The starting design is a 94-residue minibinder with three helices, set against a carbonic anhydrase from an unclassified Peniophora.

Target sequence: MSQPEFLLANNTAYAVKGIVPTVNFQESLFIPKGEVLKDNKPRYIVVTCMDNRIDPIRALGLEDAAIIRSAGGIAIDADVLRSLIVFQELKQGKEIAVVHHTDCGALRISTEEIHAGPKNIPKDLQFHEFRDVEEGVRRDVRWLKERVQEGVLLEGTTVMGYVIENETGKSYASLSEHHIA

Starting binder: GLTSRQRELVQAAKTIFQAFVEGDDEEKDEVSDAYATYLARATEDELDRVFDLAEQAVEEFAGGEYDFDPDDVRADLDKLREKVAAAKAELAAQ

The two are predicted to dock like this:
Amino acid sequence: MSQPEFLLANNTAYAVKGIVPTVNFQESLFIPKGEVLKDNKPRYIVVTCMDNRIDPIRALGLEDAAIIRSAGGIAIDADVLRSLIVFQELKQGKEIAVVHHTDCGALRISTEEIHAGPKNIPKDLQFHEFRDVEEGVRRDVRWLKERVQEGVLLEGTTVMGYVIENETGKSYASLSEHHIA
Amino acid sequence: GLTSRQRELVQAAKTIFQAFVEGDDEEKDEVSDAYATYLARATEDELDRVFDLAEQAVEEFAGGEYDFDPDDVRADLDKLREKVAAAKAELAAQ
């Protein structure tokens, strides 16, 4: 399994102050003469926070990933799941990255306090806030892995969690102890 | 176009080259360790292609818009390949 190693290596270069490739190789040098390559479909889709300081493409070096943004990067959401299902129907991608960050507003909200406020919020709406960023990521990863085991998401789908430190741009993997791809 | 795996390897070669041209010793070491971890799972053919691409970048950009000593970058690439071999040996021992 190479997803976390690849994304974390890209992030290391990013965090070492903008080592972002500007060199344009002739990619044909990678292709043996006369060889025809298959069309490449996007492998990656990222579920991350709507916070505009988070740039998952640059931070993880993903050139063609699809991105879903939600409050807190929380994946326990019918719209997130619907979007993941559509991504797989159209692109057959099997690499899901859940990306949270250390300065997340979801650490400061409360479902109880929102419902106690003056707005007319649907009574059963949950916001899935968290108090520990790493546990929040692991919870979202676990929830998505359950959808893979249930057959809602494609068999063999990899779900990995990451935390971006806002201060440094450095990232680390936050892995469930028990996950099956 | 290239497969997704091939694009990853091309991107690794681009990033490694640029880190070795632009980075200080600490930055190069950090990037080198991270890509050695990633490349430890690559096949020998894939490694040959990554390092061939990086060498082609050295040749193409030497004396151009980047100010670097090609022999220094080649030495850094050799060191990285040694790190990859060591990382592969550790995986095989597990």

Binder helix 2 lies along the target's helical stretch from Glu5 to Val16. Helices 1 and 3 meet a target loop bearing Val23, Phe25, Leu29 and Phe30, and helix 1 also reaches target Phe6 and Arg43. All structures and binding effects described here are computed; none has been measured. Each mutant is compared with the parent sequence, the best design up to that point.

## Mutant 1

With p.Gln6Met/p.Glu8Leu/p.Ala57Pro, computed binding goes down sharply, and no reliable pose emerges. Binder Gln6 only grazes the target, but Glu8 packs against target Phe6 and forms a salt bridge with Arg43, which leucine cannot do. Proline may also distort helix 3 where Ala57 meets target Phe25. Either could explain the loss.

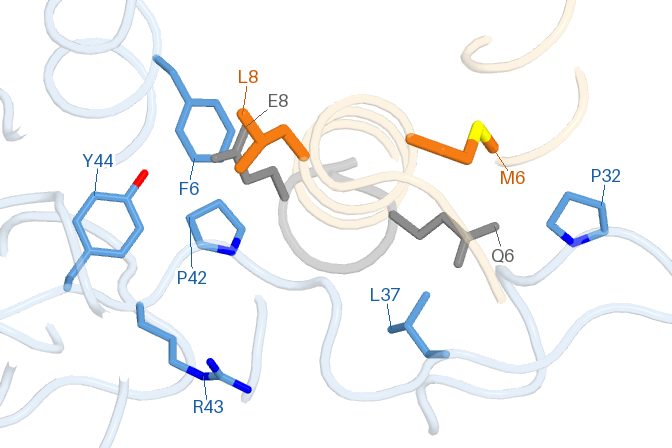
p.Glu8Leu and p.Gln6Met near target Phe6 and Arg43, with old side chains gray, new ones orange and target residues blue. Only one of the repeated predictions is pictured each time, with dashes for its possible hydrogen bonds; only those that persist from model to model count as bonds in the text.

## Mutant 2

p.Lys14Tyr/p.Leu53Met is predicted to be harmless, without improving on the parent sequence. Tyr14 trades target Pro21 and Phe25 for Phe30, while Met53 keeps Phe30 but loses Phe25 and Leu29. A new salt bridge from binder Arg7 to target Glu63 may help compensate.

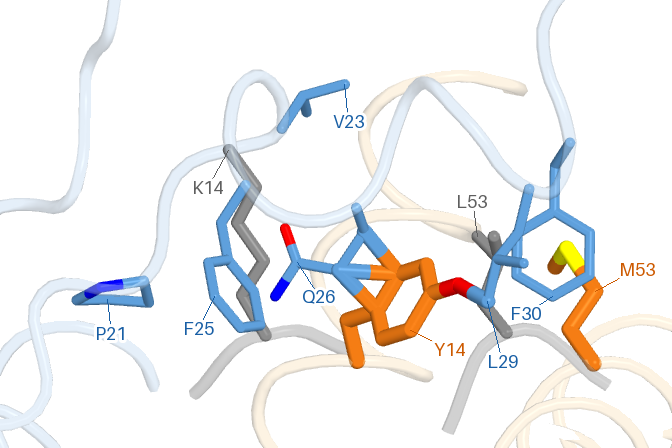
p.Lys14Tyr and p.Leu53Met with target Pro21, Phe25, Leu29 and Phe30.

## Mutant 3

Computed binding holds steady with p.Gln11His/p.Glu27Ile/p.Phe61Met. Binder Gln11 hydrogen-bonds to the backbone of target Gly61; histidine instead bonds to Asn10 and Glu63 and packs against Phe6, Pro21 and Gly61. Ile27 adds target Lys17 to its Val16 contact, and Met61 still covers target Val23. The extra contacts bring no net gain.

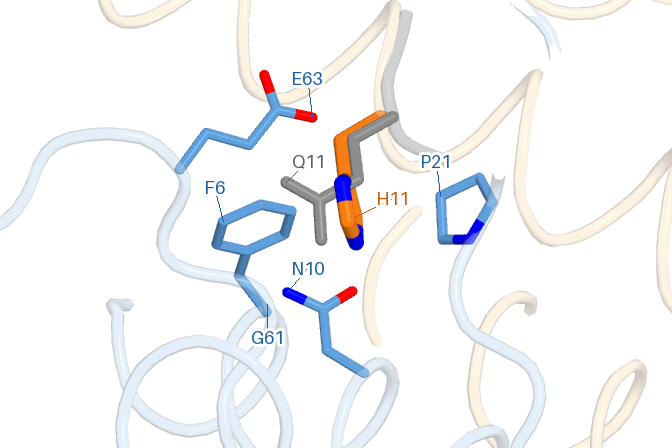
p.Gln11His among target Phe6, Asn10, Pro21, Gly61 and Glu63.

## Mutant 4

p.Glu8Ala/p.Tyr38Arg is predicted to be very harmful, leaving the binder's placement uncertain. Alanine cannot pair with target Arg43, and a flexible, charged arginine replaces the ring that rests on target Glu5 and Phe6. Both mutations affect partners of target Phe6, and their effects cannot be separated.

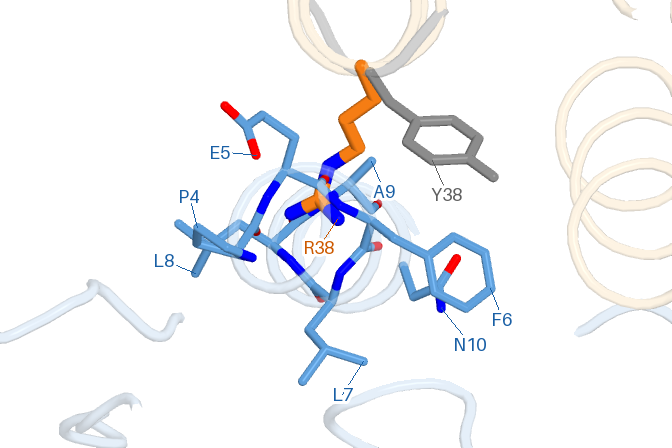
p.Tyr38Arg near target Glu5 and Phe6, with the mutant overlaid on the earlier pose.

## Mutant 5

For p.Ser4His/p.Phe17Met/p.Tyr35Asp, computed binding goes down steeply and no dependable pose is found. In the parent sequence, Ser4 lies against target Arg43, Phe17 covers Val23, and Tyr35 packs on Ala9 while hydrogen-bonding to Asn10. Aspartate lacks tyrosine's reach and nonpolar surface, a plausible cause, though the other mutations may contribute.

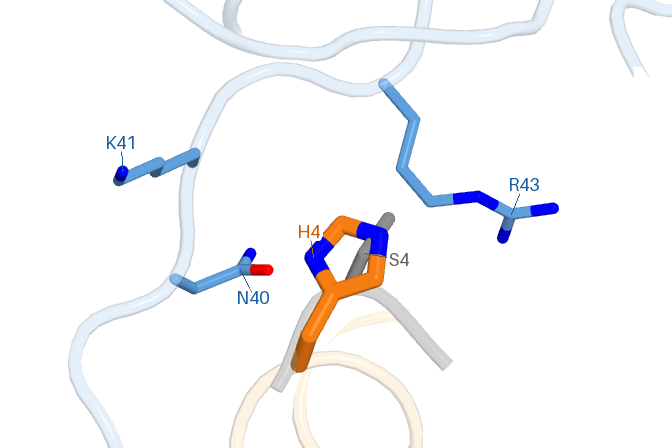
p.Ser4His beside target Asn40, Lys41 and Arg43, with the mutant superposed on the earlier pose.

## Mutant 6

Computed binding goes up with p.Gly23Leu/p.Thr37Ile. Gly23, in a binder loop, has no lasting contact, whereas leucine packs against target Val16, Lys17 and Ile19. Ile37 turns a glancing contact with target Glu5 into packing. The added nonpolar surface probably helps, and both mutations enter the parent sequence.

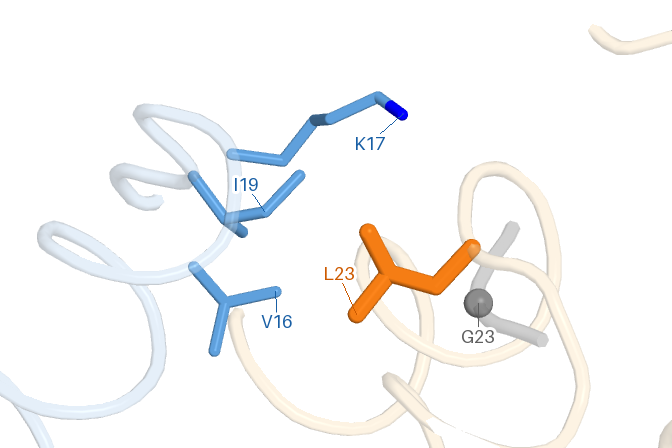
p.Gly23Leu with target Val16, Lys17 and Ile19.

## Mutant 7

p.Thr3Ser/p.Arg49Leu leaves computed binding about level, although the pose shifts. Position 3 gives up a faint contact with target Asn40, and Leu49 only brushes target Pro32. Binder Lys14 and Phe17 gain packing on target Phe30 and Phe25, respectively, perhaps offsetting losses elsewhere. Neither mutation is kept.

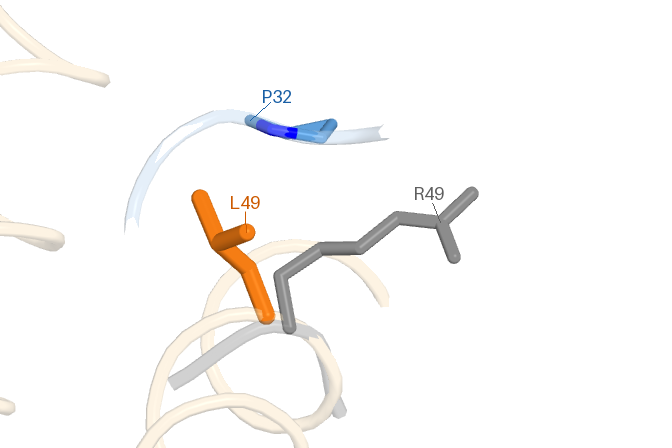
p.Arg49Leu near target Pro32, with the old binder overlaid on the new pose.

## Mutant 8

The pair p.Leu2His/p.Arg5Trp is predicted to be neutral. Binder Leu2 packs on target Glu27 and Ile31 and bonds through its backbone to Asn40, while Arg5 skims target Met1. Neither replacement holds a steady contact, suggesting that these interactions contribute little.

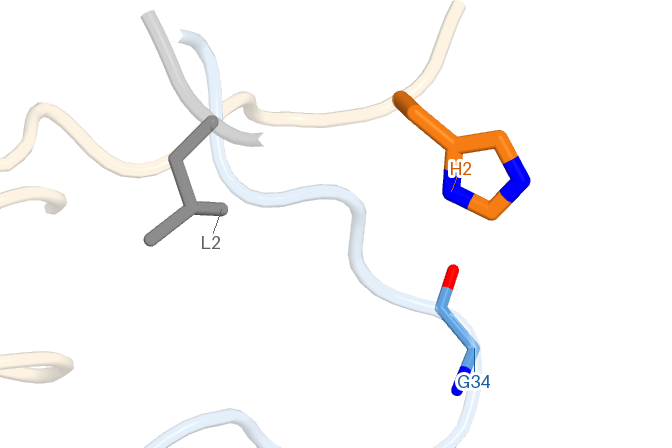
p.Leu2His near target Gly34, with the old binder placed on the new pose.

## Mutant 9

p.Glu8Lys/p.Leu9Arg/p.Val31Gln sends computed binding far down, with no trustworthy pose. Lysine puts a positive charge where Glu8 pairs with target Arg43. The other mutations make nonpolar contacts polar: Leu9 rests on target Phe30, and Val31 on target Ala13 and Val16. Repulsion and poorer packing are both plausible causes.

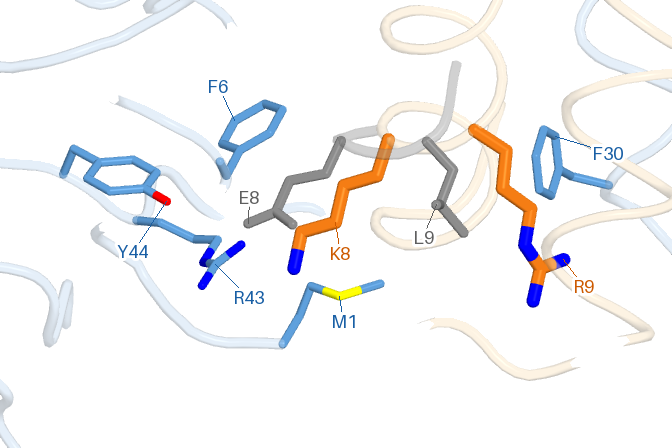
p.Glu8Lys and p.Leu9Arg near target Phe6, Phe30 and Arg43, with the mutant overlaid on the earlier pose.

## Mutant 10

p.Val50Tyr/p.Leu53Phe is predicted to be harmless but no better. Tyr50, like valine, scarcely reaches target Phe30, and Phe53 covers the same target Phe25, Leu29 and Phe30 as leucine. Together with mutant 2, this suggests that position 53 accepts varied hydrophobic side chains.

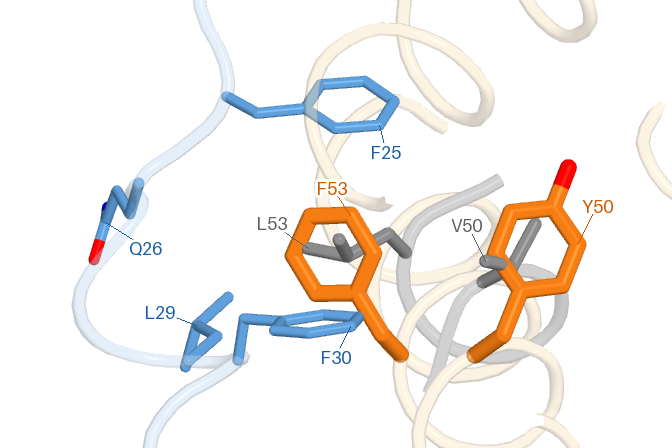
p.Leu53Phe and p.Val50Tyr beside target Phe25, Leu29 and Phe30.

## Mutant 11

A large drop in computed binding follows p.Gly1Met/p.Tyr38Ile, and the pose becomes unreliable. Binder Gly1 is only marginally in contact with target Leu37 and Lys38, so suspicion falls on losing Tyr38 from target Glu5 and Phe6. Mutant 4 also removes this ring and fares badly, though neither mutant isolates it.

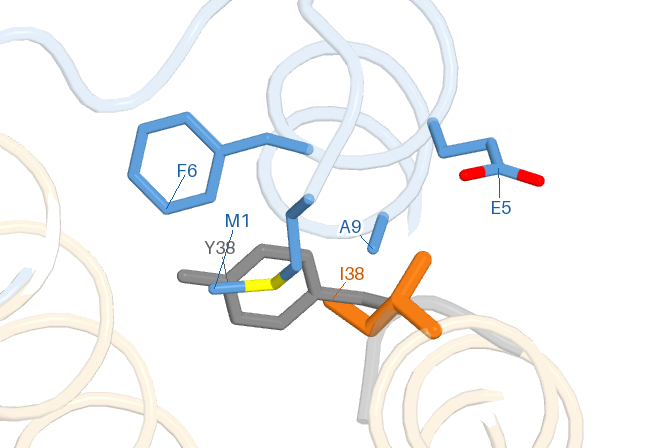
p.Tyr38Ile with target Met1, Glu5, Phe6 and Ala9.

## Mutant 12

Computed binding hardly moves with p.Leu2Phe/p.Thr15Val. Phe2 leaves target Glu27 and Ile31 for Leu37 and a backbone hydrogen bond with Lys38. Val15 firms up contact with target Pro21, but binder Gln6 and Leu9 lose target Phe30. The exchanges appear to balance, and the parent sequence stays.

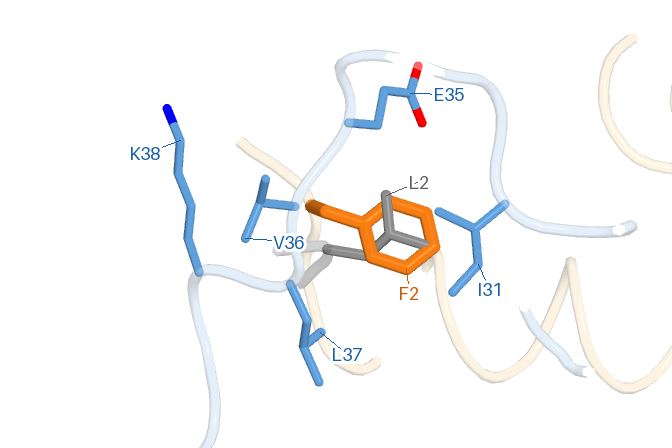
p.Leu2Phe near target Ile31, Leu37 and Lys38, with the old binder superposed on the new pose.

## Mutant 13

p.Phe17Trp/p.Glu60Met is predicted to make little difference. Tryptophan loses the packing of binder Phe17 on target Val23, while Met60 reaches target Leu29, where glutamate has no steady partner. One hydrophobic contact may be substituting for another.

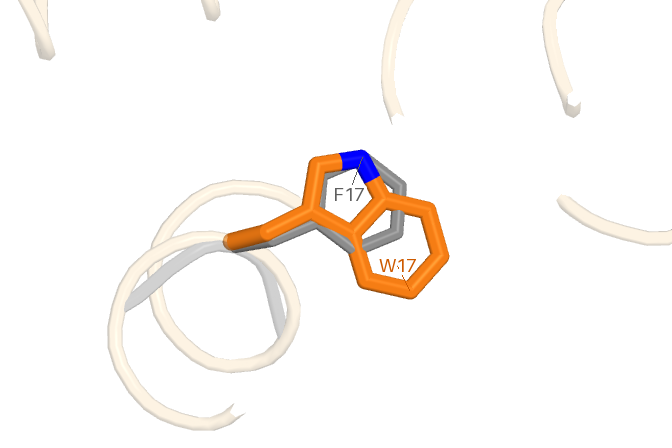
p.Phe17Trp, with the old binder overlaid on the new pose and no target residue near enough to draw.

## Mutant 14

With p.Glu8Asp/p.Glu22Gln/p.Arg41Asp, computed binding goes up markedly. Asp8 retains target Phe6 and the Arg43 salt bridge and adds a hydrogen bond to Tyr44. Binder Ser4 now hydrogen-bonds to target Arg43 too, although binder Arg7 comes close to that like charge. Gln22 still packs on target Ile19, while Asp41 forfeits the salt bridge to target Glu5.

The shorter acid at position 8 may organize a better polar network, consistent with the poor showing of mutants carrying leucine, alanine or lysine there. Its share of the gain is not isolated, and all three mutations are carried forward.

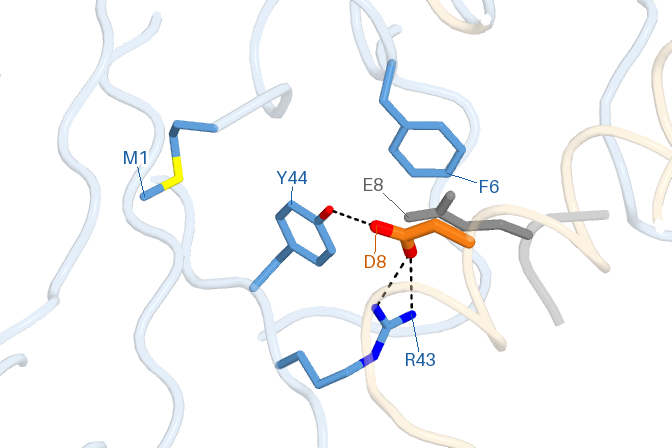
p.Glu8Asp with target Met1, Phe6, Arg43 and Tyr44.

## Mutant 15

p.Gly1Ala/p.Arg49Tyr is predicted to be harmful. Neither original residue has a steady contact in the current parent sequence; Ala1 now grazes target Glu35 and Val36, and Tyr49 packs on target Pro32. Binder Ser4 loses a hydrogen bond to target Arg43, which may matter, but the contacts give no clear explanation.

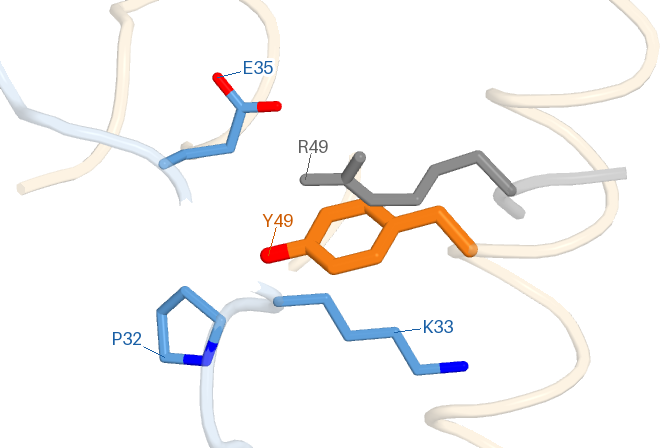
p.Arg49Tyr near target Pro32, Lys33 and Glu35.

## Mutant 16

The combination p.Gln11Ile/p.Arg49Tyr is predicted to be helpful. Ile11 gives up the hydrogen bond to target Gly61, keeps Phe6 and adds packing on Pro21 and Glu63. Tyr49 this time packs on target Phe30 and bonds to its backbone, and binder Lys14 gains a bond to the target Val23 backbone.

Since Tyr49 also occurs in mutant 15, the difference points to Ile11, to keeping Gly1, or to how tyrosine sits in each context. Both mutations join the parent sequence.

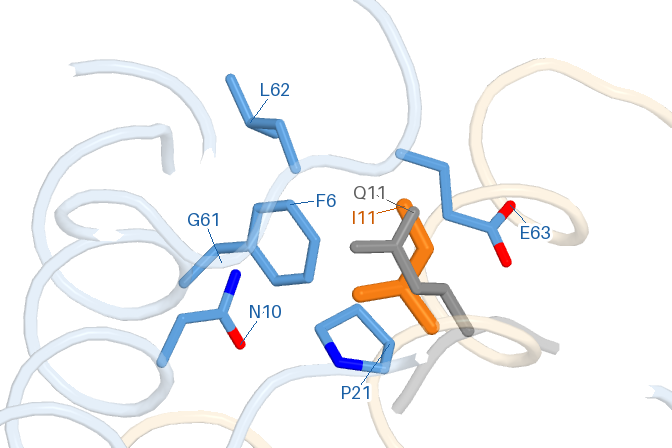
p.Gln11Ile among target Phe6, Pro21, Gly61 and Glu63.

## Mutant 17

Computed binding goes down greatly with p.Asp41Gly/p.Gln56Asp. Binder Asp41, which by now packs on target Met1, gives way to a glycine that hardly reaches it. Gln56 hydrogen-bonds to target Ser28 and the Glu27 backbone, whereas Asp56 merely brushes Leu29. Aspartate is shorter and lacks the amide's hydrogen-bond donor, which may account for much of the loss.

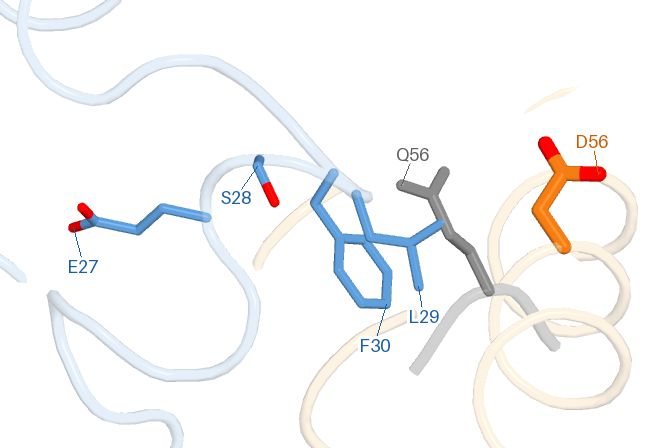
p.Gln56Asp beside target Glu27, Ser28, Leu29 and Phe30.

## Mutant 18

p.Gln18Val/p.Glu60Lys is predicted to be strongly harmful. Binder Gln18 hydrogen-bonds to the backbone of target Val20, Thr22 and Val23 and to the Thr22 side chain; valine offers only packing, on Ile19 and Phe25. Lys60 exchanges a bond to the target Gln26 backbone for contact with Leu29. Nonpolar contact seems a poor substitute for these bonds, though the two mutations are not tested apart.

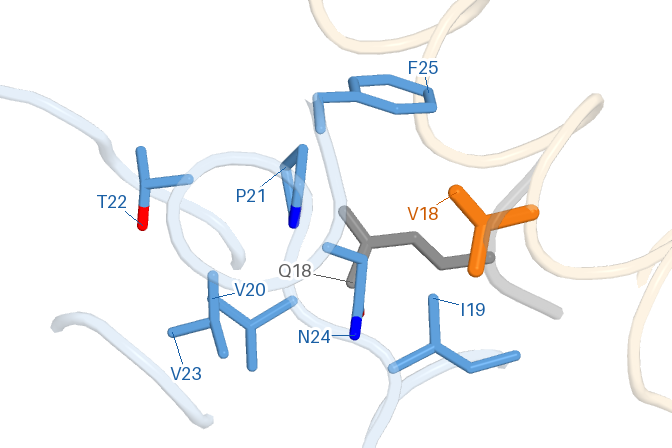
p.Gln18Val along the target loop from Ile19 to Phe25.

## What the target wants

The best design is mutant 16, with a confidently modelled interface and computed binding far above the start. It carries p.Glu8Asp/p.Gln11Ile/p.Glu22Gln/p.Gly23Leu/p.Thr37Ile/p.Arg41Asp/p.Arg49Tyr.

Final binder: GLTSRQRDLVIAAKTIFQAFVQLDDEEKDEVSDAYAIYLADATEDELDYVFDLAEQAVEEFAGGEYDFDPDDVRADLDKLREKVAAAKAELAAQ

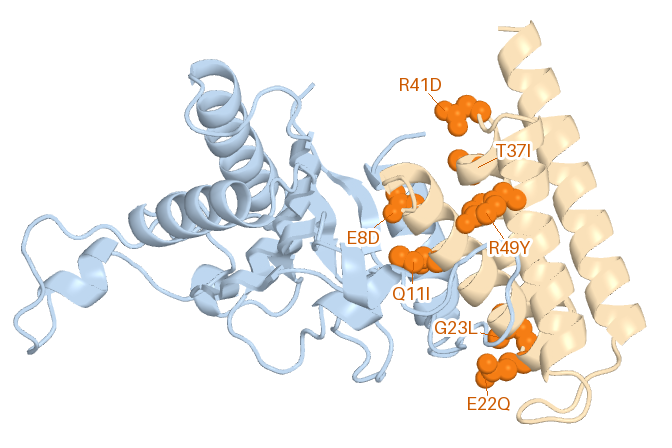
The final complex, with the target pale blue, the binder pale orange and side chains that differ from the start as orange spheres.

Because mutations come in groups, each positional preference is an inference. The predictions favor an acid at binder position 8, preferably aspartate, facing target Arg43 and Tyr44, with Ser4 alongside. They favor glutamines at 18 and 56, whose amides bond to the target's loop backbone, and tyrosines at 35 and 38 against its first helix.

Hydrophobic packing completes the interface: Ile11 against target Phe6 and Pro21, Leu23 against Val16 and Ile19, and leucine or a similar residue at 53 against Phe25 and Phe30. Tyr49 can add to the Phe30 contact, depending on context. Binder position 2 tolerates varied side chains.

The predictions argue against removing or reversing the charge at 8, replacing the rings at 35 and 38, shortening the glutamines at 18 and 56, and putting proline into helix 3. They also give little reason to add bulk for its own sake, since larger aromatic residues at 17, 50 and 53 bring no computed gain.